Designing a minibinder for a Pseudomonas cold shock domain

How can a small helical protein grip a surface where oily side chains lie among acids, bases and hydroxyl groups? That is the problem posed by the strands and loops of this target, a cold shock domain-containing protein from Pseudomonas. All structures and binding effects here are computed predictions, not experimental findings.

Target sequence: MVTGTVIFFNGESGLIRPEAGGDDISVSGTEIQGPGDKVLTEGQRVSYEPVLDPISKTLVATKVTPI

Starting binder: MSPAERAEFLDSPRRLRRFIRKQMDGMRDHLGDEIADAGARELLDAADRVERSRSKEALRELLNLVVVSMPEYKRRAAQ

Modelled complex:
Amino acid sequence: MVTGTVIFFNGESGLIRPEAGGDDISVSGTEIQGPGDKVLTEGQRVSYEPVLDPISKTLVATKVTPI
Amino acid sequence: MSPAERAEFLDSPRRLRRFIRKQMDGMRDHLGDEIADAGARELLDAADRVERSRSKEALRELLNLVVVSMPEYKRRAAQ
């Protein structure tokens, strides 16, 4: 479980910038946890689990939780 | 311009180009070289135009284009 900052979110998907560094990673609204609407706002700090996407061979964010 | 604003303006196109390349390279074995190269070129050209414009609005439009385009390529790659 790691943390990052939401760079952009269009209501369905977006990008997270990891606090530890490295490339920005994708997030889907379907991975957003917690009460309320499944949306993120720019600048929102989140925790997430990075998982390798076998299609793109890049990390994506899962179990994304606002913090 | 604040240091944070300047860093975002200078850093975002560079980071987006790297993101675009990594995504398209990762999907290359599913998409084929021609589609992967054409998709990367289109998005990288858009990033170049945004960097030259120095427009925050254009940067947000590019961010949306990238975020919408990659799932579409990923679906195509999975078929």

The binder meets the target with helices 1 and 3. Each variant is made from, and compared with, the current lead. Residues belong to the binder unless marked as the target's.

True or false: Q23N with H30R strengthens binding? True, predicted binding improves, and this variant becomes the current lead. On helix 1, the shorter N23 keeps the hydrogen bond to target T58 and also nestles against it. R30 rests on target I55, which histidine only grazed, although it nears the like charge of target K57. Closer packing at either position may explain the gain.

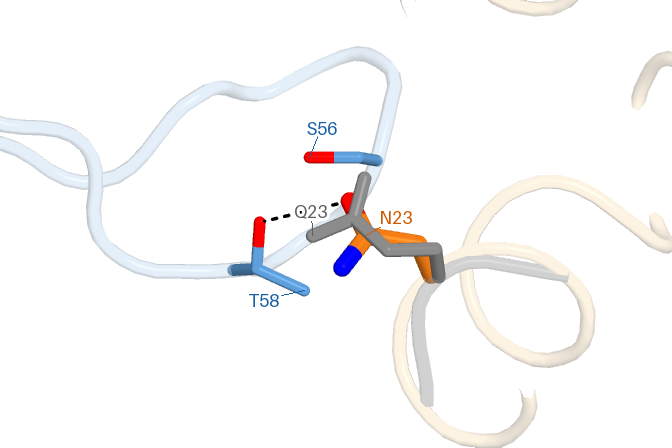
Q23N beside target S56 and T58, with the old side chain gray, the new one orange and target residues blue. Each close-up shows one of several predicted models, with close polar atoms joined by dashes; the text goes by what most predictions agree on, which may be fewer bonds.

Which way does binding move with K22R and G26L? Sharply downward, the prediction says. R22 preserves the salt bridge to target D23. L26 presses against target K57 and T58, but glycine's backbone hydrogen bond to target K57 disappears, as does N23's bond to target T58. Leucine may be too bulky where helix 1 approaches so closely.

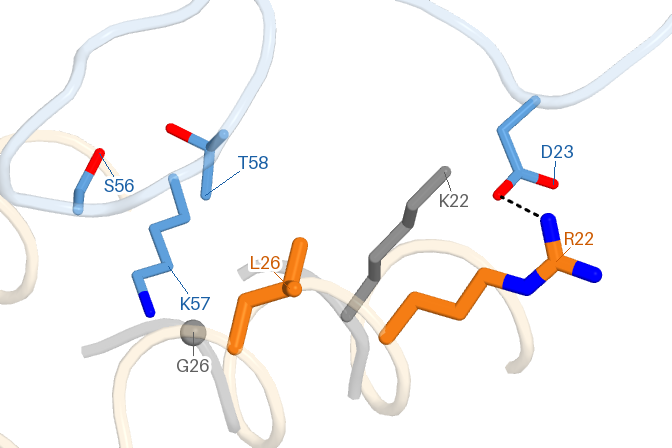
G26L and K22R with target D23, S56, K57 and T58.

Does binding drop with R60H and P71D? No, it is predicted to climb, and both helix 3 mutations join the current lead. H60 trades a salt bridge with target E42 for a hydrogen bond and lies against target F8. D71 hydrogen-bonds to target S13, where proline made no lasting contact. Removing proline may also steady the helix, but the contributions cannot be separated.

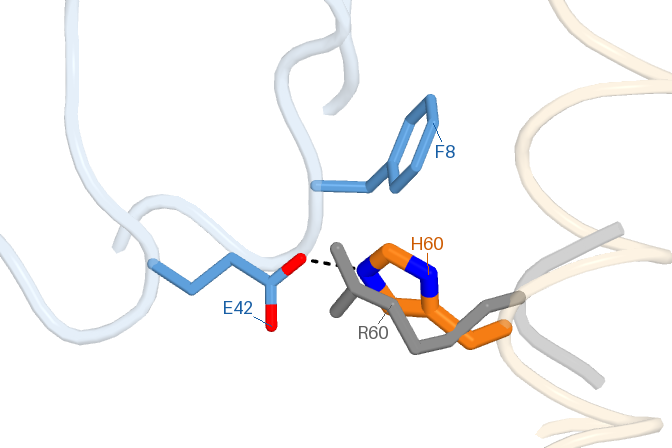
R60H with target F8 and E42.

Is it true that F19W with K22V strengthens binding? No, modelled binding gets weaker. On helix 1, W19 sits on target L15 as phenylalanine did, while valine cannot keep the salt bridge to target D23. N23 loses its bond to target T58, and V67 leaves target G14, perhaps because the larger ring shifts the helices.

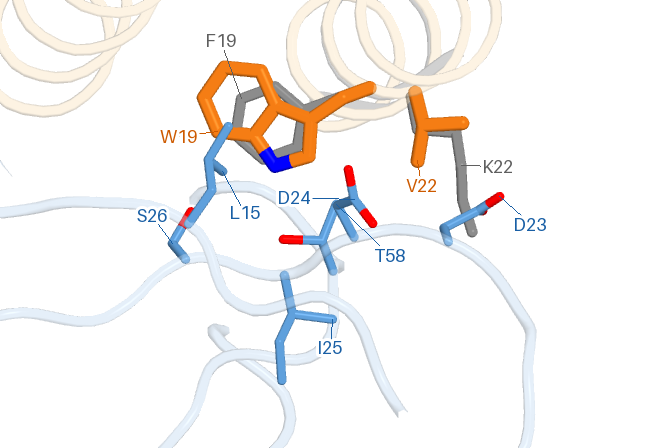
F19W and K22V with target L15, D23, D24 and T58.

In which direction do R15K and N23D send binding? Steeply downward, by prediction. On helix 1, K15 still touches target R17 and bonds to the backbone of target G22, but lacks arginine's salt bridge to target D24. The new aspartate still bonds to target T58, yet G26 lets go of target K57. The lost bridge or the added negative charge could be responsible.

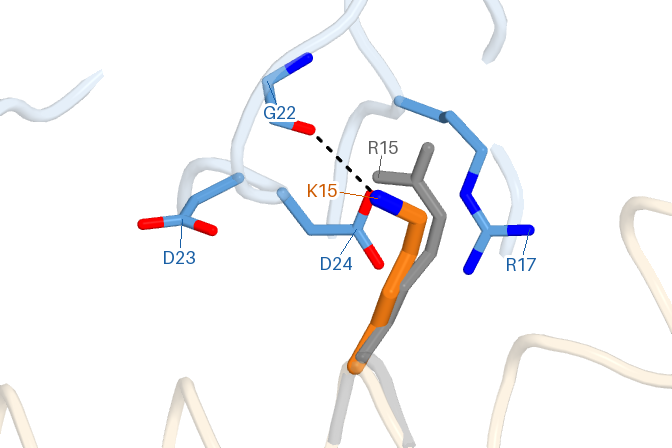
R15K with target R17, G22, D23 and D24.

Does binding fall with R30W and K74N? Yes, a large fall is predicted. W30 stays on target I55 and adds a bond to its backbone. On helix 3, N74 gives up the salt bridge to target D53 and bonds to target T58 instead. Meanwhile F19, N23 and G26 lose their holds on target L15, T58 and K57, which the new bonds apparently cannot offset.

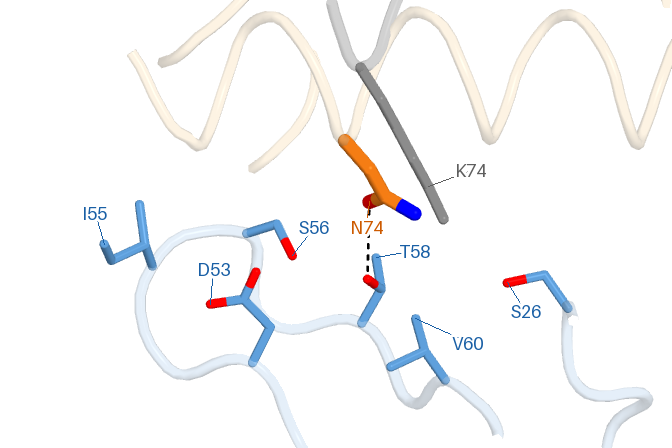
K74N with target D53, S56 and T58.

True or false: A7R with K22A improves binding? False, predicted binding is essentially unchanged, so neither is kept. Position 7, early in helix 1, has no lasting target contact before or after. A22 forfeits the salt bridge to target D23, which suggests that this bridge is dispensable, perhaps because R18 pairs with the same acid.

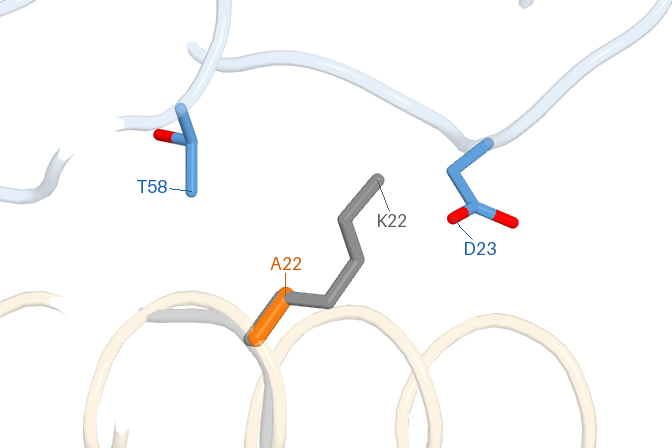
K22A with target D23 and T58.

Where does binding go with M27R and D71N? Far down, according to the prediction. M27 on helix 1 lay against target I55 and S56, whereas arginine finds no stable partner. N71 retains the bond to target S13, but N23 and G26 lose their hydrogen bonds and H60 leaves target F8. Losing methionine's nonpolar contact is a plausible cause, though it is not tested alone.

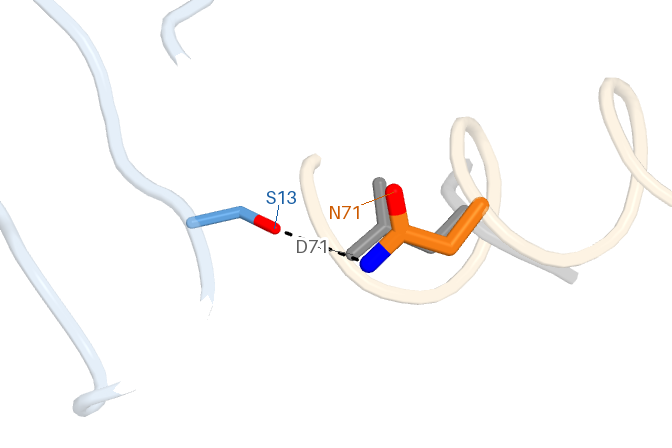
D71N with target S13.

Do N23H and L63K lower binding? No, computed binding holds steady, and the current lead stays. H23 keeps the hydrogen bond to target T58 and adds packing there. On helix 3, K63 leans on target F8 as leucine did, presumably through the hydrocarbon part of its side chain.

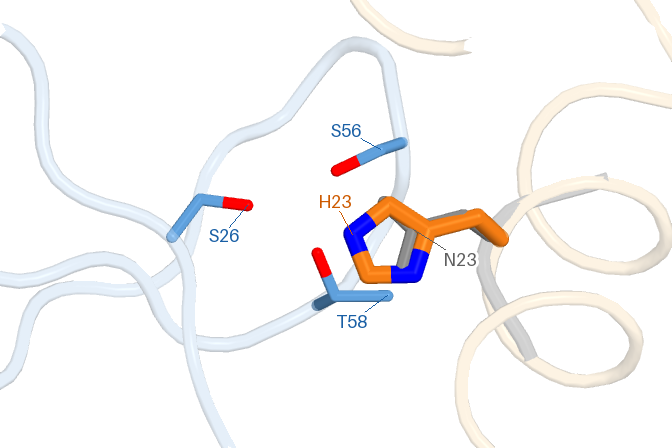
N23H with target S26, S56 and T58.

True or false: E8D with F19W tightens binding? False, it is predicted to weaken. On helix 1, the shorter D8 swaps a salt bridge to target R17 for a backbone hydrogen bond. W19 remains on target L15 and bonds to target S26, but K74 loses target D53 and V67 again leaves target G14. Two setbacks sharing tryptophan cast suspicion on it without isolating it.

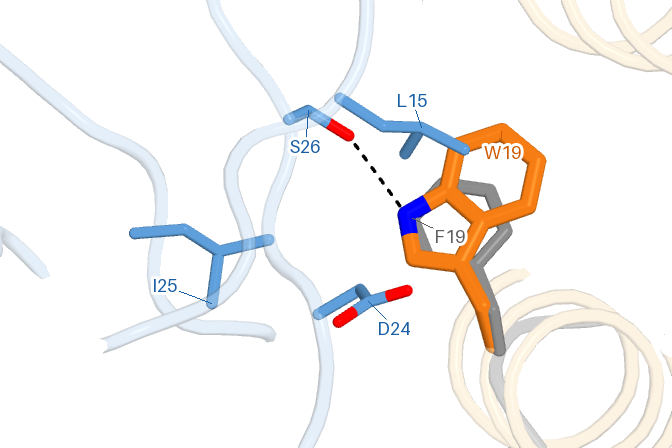
F19W with target L15, D24, I25 and S26.

Which way does L63Y alone move binding? Strongly downward in the prediction. Tyrosine extends beyond target F8 to target I7 and L15, while F19 loses target L15 and the hydrogen bonds from N23 and G26 vanish. In this model, broader contact on helix 3 seems to come at the expense of helix 1.

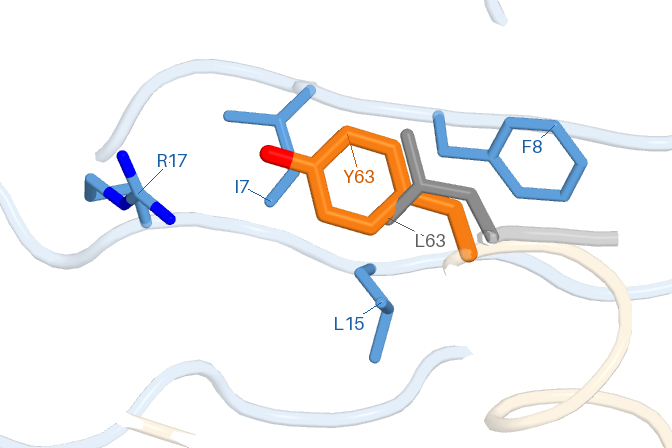
L63Y with target I7, F8, L15 and R17.

Does binding decline with K22R and H60R? No, it is expected to stay level, and neither is adopted. R22 keeps the salt bridge to target D23, while R60 touches target F8 and restores the bridge to target E42. Since K22R is tolerated here, G26L becomes the likelier cause of their earlier joint loss.

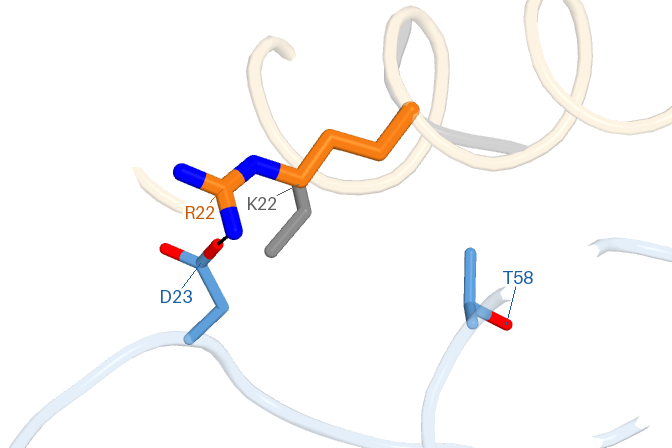
K22R with target D23 and T58.

Is it true that N23D with A77S strengthens binding? No, predicted binding is much weaker. S77, near the end of helix 3, meets target S56 where alanine only brushed target I55. The aspartate loses the bond to target T58, and F19, G26 and M27 all lose contacts. Both N23D variants fare badly, suggesting that an acid suits this spot poorly.

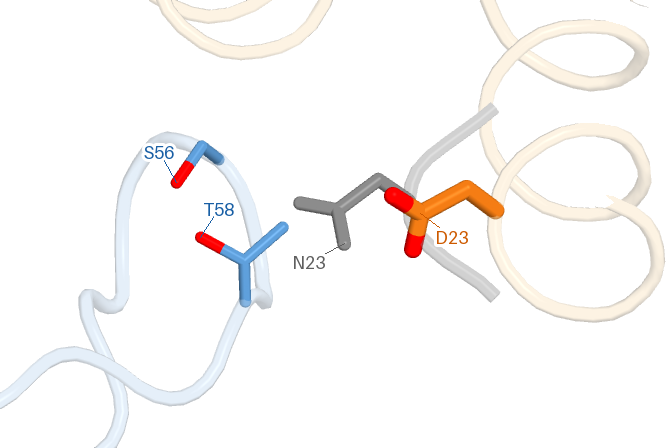
N23D with target S56 and T58.

What direction does binding take with L16K and V68T? Downward, as modelled. On helix 1, K16 gains contact with target L15 and a salt bridge to target D24, but brings its positive charge near target R17. T68 on helix 3, like valine, hardly reaches target N10. Repulsion, or the loss of a leucine that supports the binder's fold, may outweigh the new bridge.

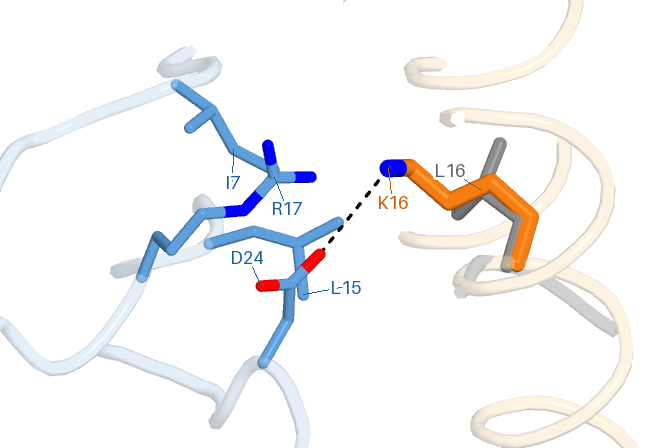
L16K with target I7, L15, R17 and D24.

Does L63F make binding drop? No, it is predicted to hold steady, and leucine stays. Phenylalanine touches target I7 and L15 as well as target F8, with no contacts lost elsewhere. Covering more of this hydrophobic patch brings no evident benefit.

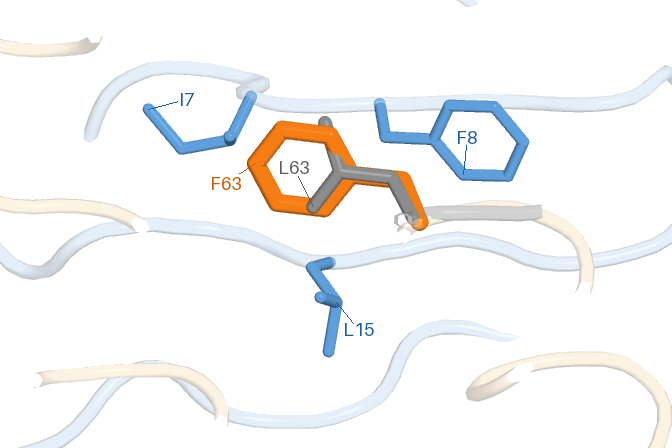
L63F with target I7, F8 and L15.

True or false: P13L strengthens binding? True, computed binding improves, and the mutation enters the current lead. Neither residue makes a lasting target contact, and the only addition is H60 settling against target E42, so the contacts explain little. Leucine may stabilize helix 1, since proline lacks the backbone NH used in helical hydrogen bonds.

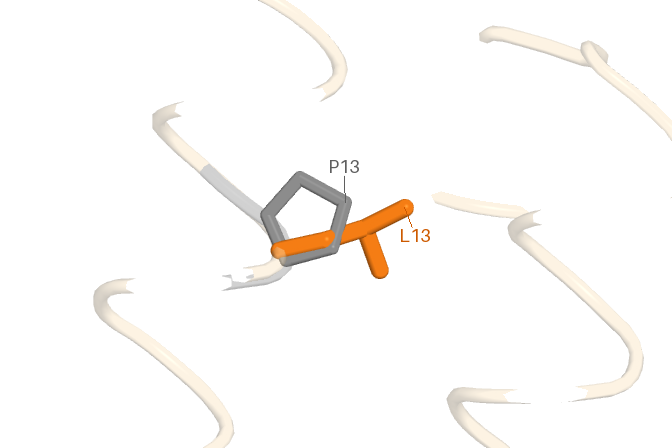
P13L, with no target residue near enough to draw.

Which way does binding move when L63Y is made with L13 in place? Neither way, by prediction, so the current lead stands. Tyrosine again adds target I7 and L15 to leucine's contact with target F8, but now helix 1 keeps its contacts. The earlier loss may reflect the surrounding sequence or variability in the modelling, rather than tyrosine itself.

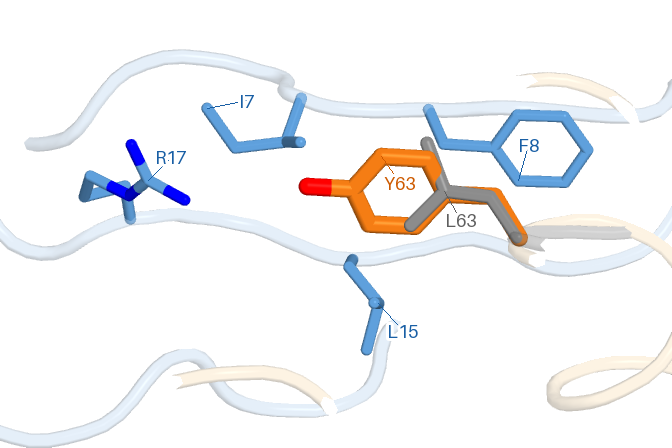
L63Y with target I7, F8, L15 and R17.

Which design is best overall? It carries Q23N, H30R, R60H, P71D and P13L, and is predicted to bind far better than the start, with a confidently modelled interface.

Final sequence: MSPAERAEFLDSLRRLRRFIRKNMDGMRDRLGDEIADAGARELLDAADRVERSRSKEALHELLNLVVVSMDEYKRRAAQ

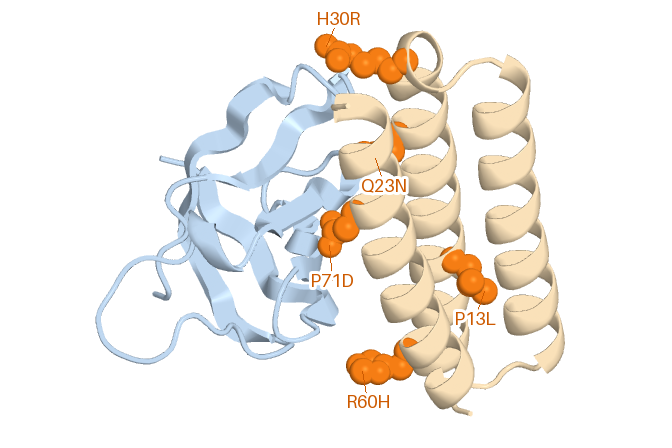
The final complex, with the target pale blue, the binder pale orange and side chains that differ from the start as orange spheres.

What does this target want from a binder? The predictions favor helix 1 lying close against target residues I55 to T58, with a neutral hydrogen-bonding side chain at 23 (asparagine or histidine), glycine at 26, and M27 and R30 resting on target I55. Every large predicted loss coincides with losing the backbone bond from position 26 to target K57. They also favor covering the hydrophobic patch, with F19 on target L15 and H60, L63 and V67 on target F8. Around it, R15, R18, D29 and K74 pair with target D24, D23, K57 and D53 respectively, while N64 and D71 hydrogen-bond to target N10 and S13.

Positions 22 and 63 can accept varied side chains, and both variants that remove a helical proline improve predicted binding. The predictions lean against aspartate at 23, bulk at 26, tryptophan at 19, positive charge at 16 or 27, and giving up the salt bridges of R15 or K74, although each of these warnings rests on paired mutations.